Which part of the target does the binder cover? It covers a face made mostly of β-strands, where leucine, phenylalanine, isoleucine and valine side chains form a greasy patch, glycines leave shallow ground, and an arginine and a glutamate supply charge near the edges. The target is translation initiation factor IF-2 from Chloroflexota, or perhaps one domain of it, a protein that helps bacteria begin protein synthesis. The binder is a 75-residue minibinder.

How is any of this known? Nobody has measured binding here: every structure and every effect described below comes from a model that predicts structures.

What are the two sequences at the outset?

Target: MIDDVKQAARQLTEPEQEEVTLGRATVLQIFPHGRRERIAGVRVTSGLMRRNARMIVSRRGEELFEGAVSSMRHFDDNVREIATNYEGGIVLDGFHDYEEGDIITCYELRAVAAH

Starting binder: QREREREREREREALRRFLRFLRIYIGFIREYIENRRRRRRERGEEGEVEVYVYFHYDGGKIYVYFVERDRDRNQ

Backbone model:
Amino acid sequence: MIDDVKQAARQLTEPEQEEVTLGRATVLQIFPHGRRERIAGVRVTSGLMRRNARMIVSRRGEELFEGAVSSMRHFDDNVREIATNYEGGIVLDGFHDYEEGDIITCYELRAVAAH
Amino acid sequence: QREREREREREREALRRFLRFLRIYIGFIREYIENRRRRRRERGEEGEVEVYVYFHYDGGKIYVYFVERDRDRNQ
Repeated sequence: MIDDVKQAARQLTEPEQEEVTLGRATVLQIFPHGRRERIAGVRVTSGLMRRNARMIVSRRGEELFEGAVSSMRHFDDNVREIATNYEGGIVLDGFHDYEEGDIITCYELRAVAAH
Repeated sequence: QREREREREREREALRRFLRFLRIYIGFIREYIENRRRRRRERGEEGEVEVYVYFHYDGGKIYVYFVERDRDRNQ
């Protein structure tokens, strides 16, 4: 049967995707980074924050930004992810106006199976 | 009296949390300096990249300031 070919064709023409939330973190401290950039010092409150995923910054329930991660550190290292109850530093690409209490939601896009 | 002890414990926890973030921040600072030095070498420039970080405590908050300078070693 040719199910793999049908799935590939679907992805080439109009792939359907869904957002999958991976985790959430709260901004607790803000550090300057270079001239105009800022680092969000966060604690992961649920799930995990993954460097190759996308991030949404929210404040009082309102989305302020959606975009990619520029850098992420835990302890002394650049890391690929930070798990619940750990702290880390996150630099986003194109957003630096953090306030304490901001929520950063980590999500990724996944292809929806045909069936 | 119990309120004072509880307040002191909250302050110690806040300080410990800040110090953990500061450790992370130092990592960002080191990476920033290395990246600046690399870009200067690619442009054929010499000299040091110096970064100074200041902390100022006021009104129960810790403010963090970042200052960078390009310096010749003869200054």

How do they meet? The binder's first helix does most of the work. Its F18 and F21 lie over the target's L28, Q29 and F31, its Y25 reaches F31, P32 and I39, and its F28 sits among H33, I39, R73, G89 and V91. Charged residues flank this core: the binder's R20 pairs with the target's E87, R23 with D76, and E31 with R73. From the binder's second strand, V64 and F66 touch the target around P32.

What verdict would you give the R20→T, F28→I double mutant for binding the target? In the starting design, the best design so far, R20 forms a salt bridge with the target's E87, and F28 fills the pocket around H33, I39, R73, G89 and V91.

Unfavourable; binding is predicted to go down, and the starting design stays in place. T20 still touches E87 but without the salt bridge, and I28 keeps H33, I39 and R73 while losing G89 and V91. The binder's K61 gains a contact with E100. A lost charge pair and a smaller, non-aromatic side chain may both matter, but the pair cannot be separated.

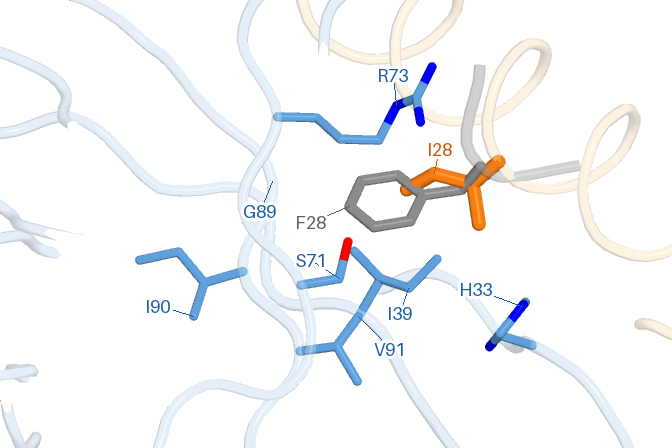
F28→I on the binder, with the old side chain in gray, the new one in orange and the target's residues, including H33, I39, R73 and V91, in blue. Only one of the repeated predictions is pictured each time, with dashes for its possible hydrogen bonds; the text goes by what most predictions agree on, which may be fewer bonds.

Pick the right word for the predicted binding of the F28→Q, V64→I mutant: stronger or weaker? F28 has the aromatic contacts just described, and V64, on the second strand, rests against the target's F31 and P32.

Weaker, so neither mutation is kept. Q28 forms a hydrogen bond to the target's S71 but touches only I39 and R73 otherwise, while the backbone of the binder's G27 gains a hydrogen bond to R73. I64 holds the same two contacts as V64. The likelier cost is the aromatic surface lost at position 28, though the two mutations were made together.

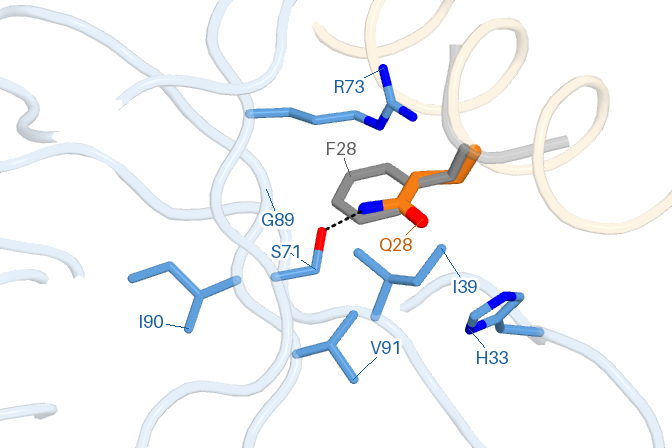
F28→Q on the binder, beside the target's H33, I39, S71, R73, G89 and V91.

Predict the outcome of Y25→R with V64→A on complex formation with the target. Y25 packs against F31, P32 and I39, and its side chain hydrogen-bonds to the backbone of P32; V64 touches F31 and P32.

Complex formation is predicted to be strongly disfavoured, and the mutant is dropped. The model no longer places the binder with any confidence, so there are no new contacts to read. Swapping an aromatic ring for a positive charge on a greasy patch, while trimming a neighbouring side chain, plausibly removes too much, but the shares of the two mutations are unknown.

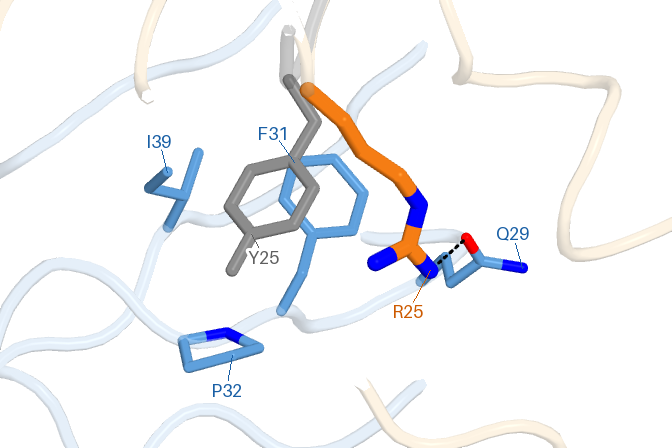
Y25→R on the binder, with the target's Q29, F31, P32 and I39.

Describe the predicted binding consequence of the G27→S, F28→Y mutant. G27 has almost no contact beyond a slight brush with the target's R73, and F28 still sits among H33, I39, R73, G89 and V91.

Improvement. The mutant becomes the best design so far. S27 hydrogen-bonds to R73 through its backbone, makes a further hydrogen bond to the same residue, and touches D76. Y28 keeps H33, I39, R73 and V91, and adds contact and a hydrogen bond with S71, at the price of G89. Elsewhere, K61 meets E100 and I24 lets go of R73. Tyrosine probably suits this spot by staying aromatic while adding a polar group, but S27 may deserve part of the credit.

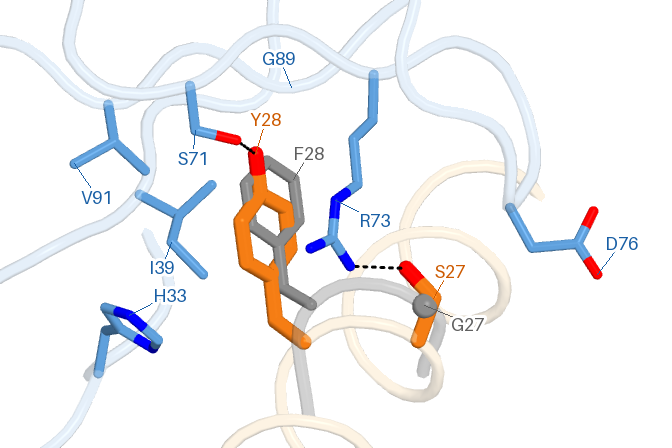
G27→S and F28→Y on the binder, near the target's H33, I39, S71, R73, D76 and V91.

May I ask you to tell me whether the F18→Y mutant is predicted to bind the target less or more avidly than the best design so far? F18 lies against the target's Q29 and F31.

Less avidly, so F18 stays. Y18 touches the same two residues, and the contacts do not explain the drop. One possibility is that the added hydroxyl is poorly accommodated in a greasy setting.

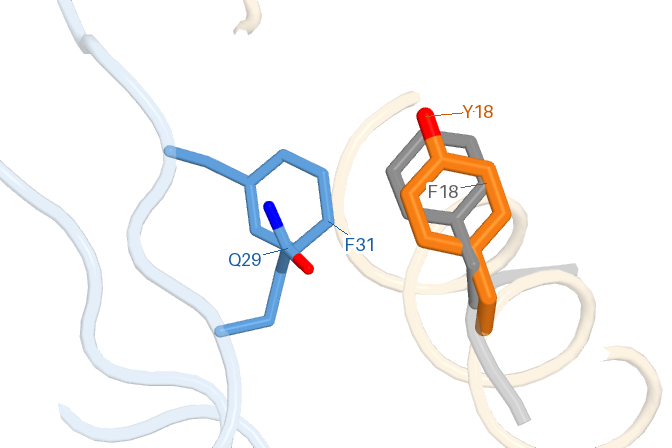
F18→Y on the binder, with the target's Q29 and F31.

What verdict would you give V64→N with F66→E for binding the target? V64 packs on F31 and P32, and F66, further along the same strand, on P32 and G34.

Very unfavourable; binding is predicted to fall a long way, and both old residues remain. N64 and E66 each touch only P32, and the binder's Y25 loses both its hydrogen bond to the P32 backbone and its contact with I39. Polar and charged groups probably make poor partners for this apolar edge, though the pair does not show which mutation hurts more.

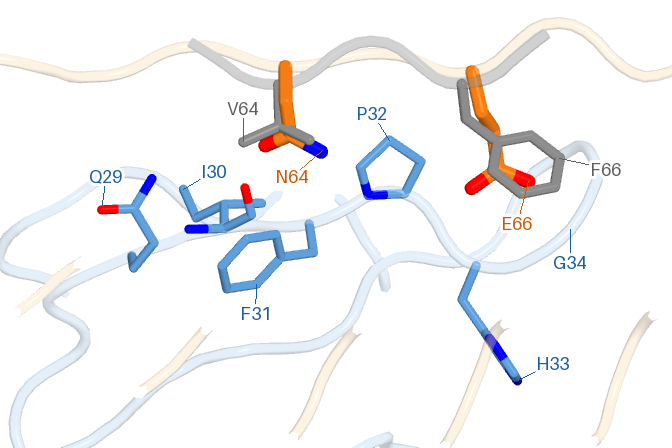
V64→N and F66→E on the binder, around the target's F31, P32, H33 and G34.

Pick the right word for the predicted binding of the R23→H mutant: stronger or weaker? R23 touches the target's F75 and forms a salt bridge with D76.

Neither; about equal, and R23 is retained. H23 still packs on F75 but has no salt bridge with D76. That pairing, which looks valuable on paper, seems to contribute little here, perhaps because it sits at the rim.

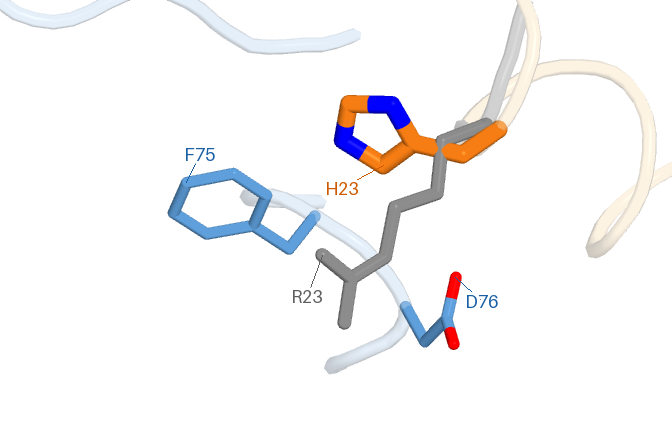
R23→H on the binder, with the target's F75 and D76.

Predict the outcome of V64→I, this time alone, on complex formation with the target. V64 is in contact with F31 and P32.

It is predicted to leave complex formation unaffected, and V64 stays. I64 keeps both contacts and adds Q29, while the binder's F66 picks up H33. Valine and isoleucine are both greasy and close in size, which may be why the extra contacts bring no visible gain.

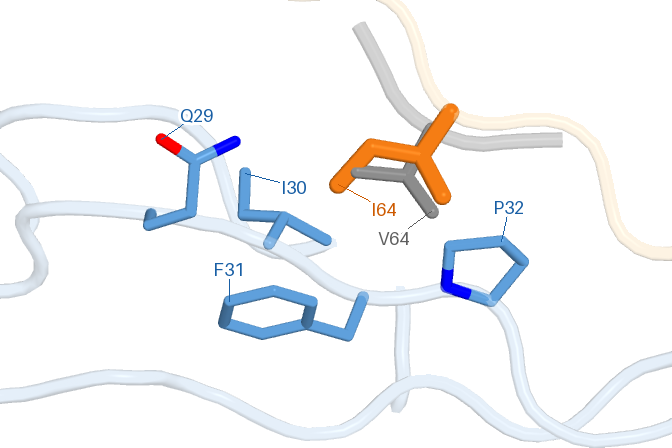
V64→I on the binder, beside the target's Q29, I30, F31 and P32.

Describe the predicted binding consequence of the R23→P mutant. R23 holds its contact with F75 and its salt bridge with D76, in the middle of a helix, where proline is usually a disruptive guest.

Improvement. P23 is carried forward into the best design so far. The new residue makes only faint contact with F75 and D76, and the binder's R20 now has a like charge, the target's R43, close by. Nothing in these contacts accounts for the gain. It does agree with the histidine result in one respect: the salt bridge to D76 appears dispensable.

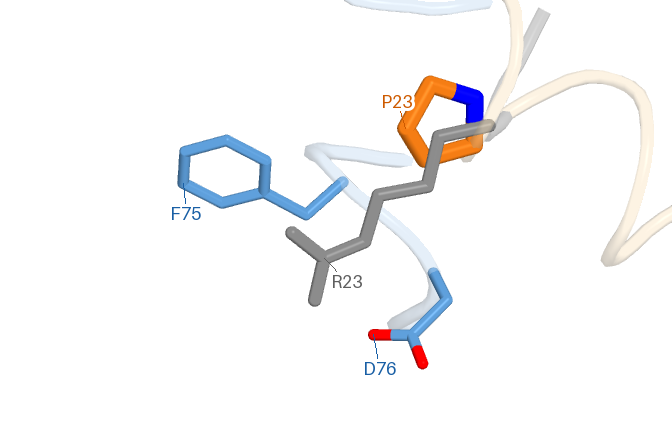
R23→P on the binder, with the target's F75 and D76.

May I ask you to tell me whether the I24→M mutant is predicted to bind the target less or more avidly than the best design so far? I24 packs on the target's F75 and G88.

More avidly, and M24 is kept. It reaches F31, I39, F75 and G89, giving up G88, and R20 is no longer crowded by R43. Methionine's longer, flexible, greasy side chain likely covers more of the apolar surface than isoleucine can.

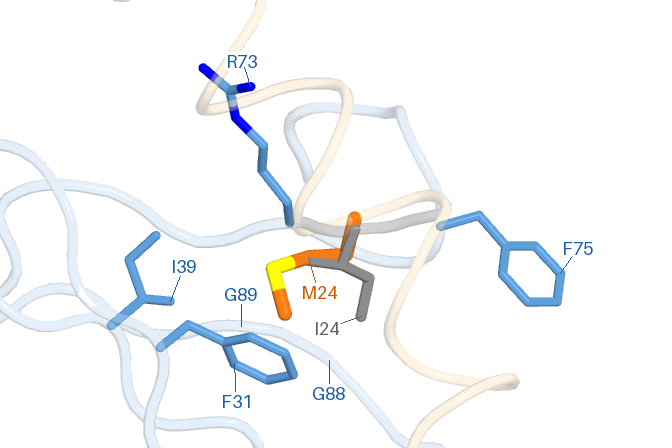
I24→M on the binder, among the target's F31, I39, R73, F75, G88 and G89.

What verdict would you give K61→R with I62→V for binding the target? K61 rests against E100, and the backbone of I62 hydrogen-bonds to Q29.

Neutral; binding is predicted to be flat, and the old pair stays. R61 still touches E100, and V62 makes the same backbone hydrogen bond. Both swaps are conservative, one keeping the positive charge and the other the greasy character, which fits the lack of change.

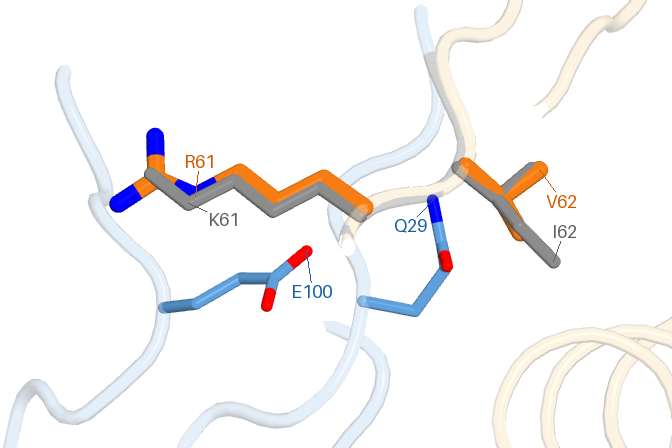
K61→R and I62→V on the binder, with the target's Q29 and E100.

Pick the right word for the predicted binding of the Y28→D mutant: stronger or weaker? Y28 packs on H33, I39, S71, R73 and V91, and hydrogen-bonds to S71.

Weaker, so Y28 remains. D28 hydrogen-bonds to H33 and touches I39, but its other contacts are gone, and the backbone of S27 loses its hydrogen bond to R73. M24 now reaches R73. A small charged side chain probably cannot replace the tyrosine's broad aromatic surface.

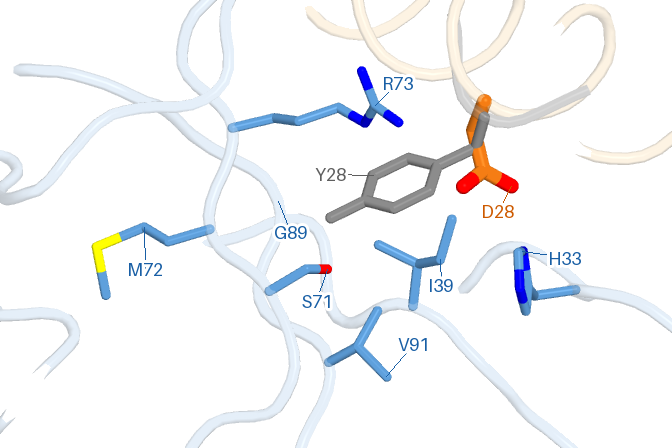
Y28→D on the binder, near the target's H33, I39, S71, R73 and V91.

Predict the outcome of E31→D on complex formation with the target. E31 forms a salt bridge with the target's R73.

It is predicted to leave complex formation unaffected, and E31 is retained. D31 makes the same salt bridge. The negative charge is preserved, and that seems to be what counts.

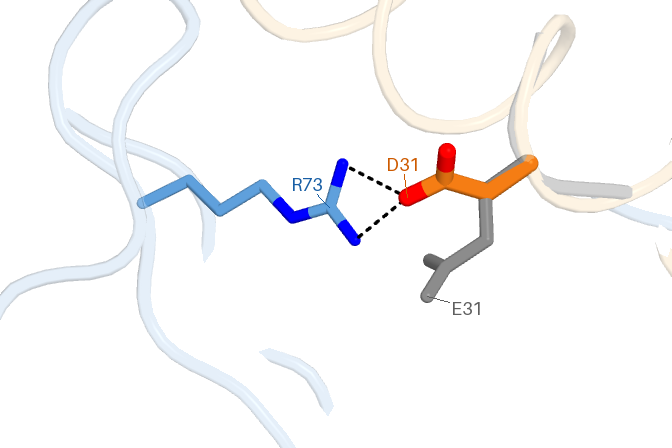
E31→D on the binder, with the target's R73.

Describe the predicted binding consequence of the F18→Y mutant, now tried beside P23 and M24. F18 again touches Q29 and F31.

None. F18 stays, and Y18 makes the same two contacts. The earlier loss does not recur, so the penalty for tyrosine seems to depend on the surrounding helix, though the contacts do not show how.

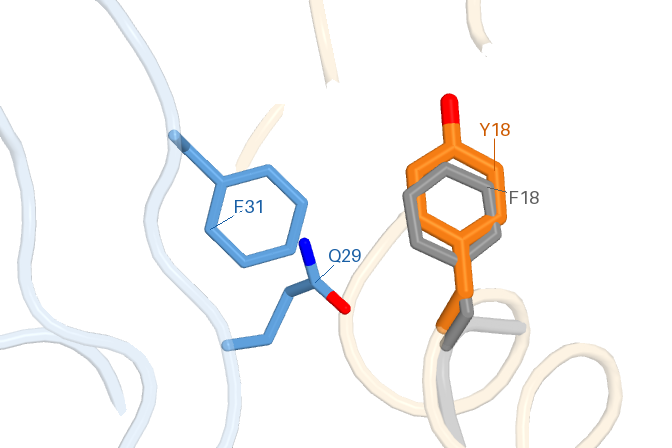
F18→Y on the binder, in its later setting, with the target's Q29 and F31.

May I ask you to tell me whether the M24→K mutant is predicted to bind the target less or more avidly than the best design so far? M24 packs on F31, I39, F75 and G89.

Far less avidly, and M24 stays. The model loses any confident placement of the binder, so no new contacts can be described. Lysine is also long and flexible, which suggests that its charge is the problem on so greasy a surface.

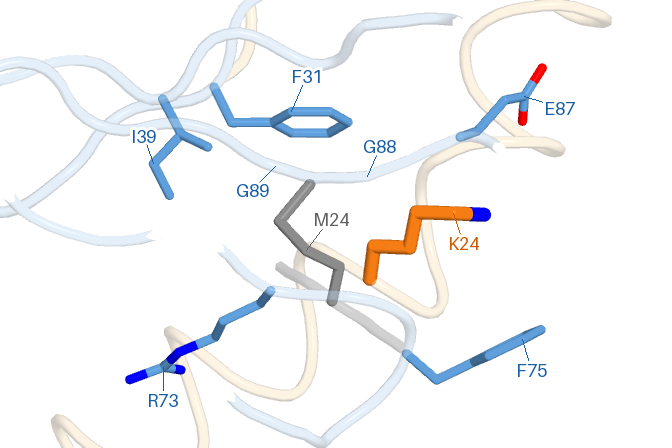
M24→K on the binder, among the target's F31, I39, R73, F75, E87 and G89.

What verdict would you give V64→I, repeated in the present design, for binding the target? Here V64 touches only P32.

Neutral; binding is predicted to be flat, and V64 is left in place. I64 reaches Q29, F31 and P32, but the binder's F18 loses Q29. As before, exchanging one greasy side chain for a similar one changes little.

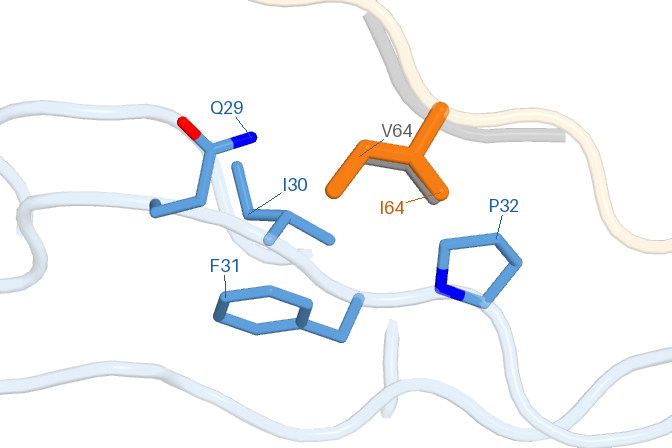
V64→I on the binder, in its later setting, with the target's Q29, I30, F31 and P32.

Which design comes out best overall? It is the one carrying R23→P, I24→M, G27→S and F28→Y, and it is predicted to bind far better than the starting design.

Final binder: QREREREREREREALRRFLRFLPMYISYIREYIENRRRRRRERGEEGEVEVYVYFHYDGGKIYVYFVERDRDRNQ

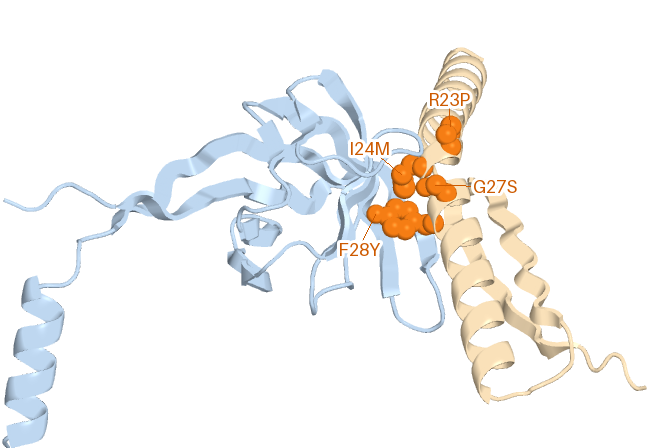
The whole final complex, with the target in pale blue, the binder in pale orange and the side chains that differ from the start as orange spheres.

What, then, does this target want from a binder? The predictions favor a helix with a greasy, aromatic face. Position 24 needs a long, uncharged side chain: methionine surpasses isoleucine, and lysine is ruinous. Position 28 favors an aromatic ring with a polar group, as in tyrosine; isoleucine, glutamine and aspartate all accompany losses, though only aspartate was tried alone. S27 arrived together with Y28, so its own worth is unsettled. Phenylalanine is the safer choice at 18, and F21 makes many contacts but was never varied.

And around that core? A negative charge at 31 suits the target's R73, and either acid serves. At 23 the salt bridge to D76 can be given up, and proline is favored for reasons the contacts leave open. On the strand, 64 accepts valine or isoleucine, while 61 and 62 tolerate close relatives. What should be avoided is charge or strong polarity facing F31, P32 and I39. The heavy losses with Y25→R and with V64→N plus F66→E point that way, although each came from a paired change.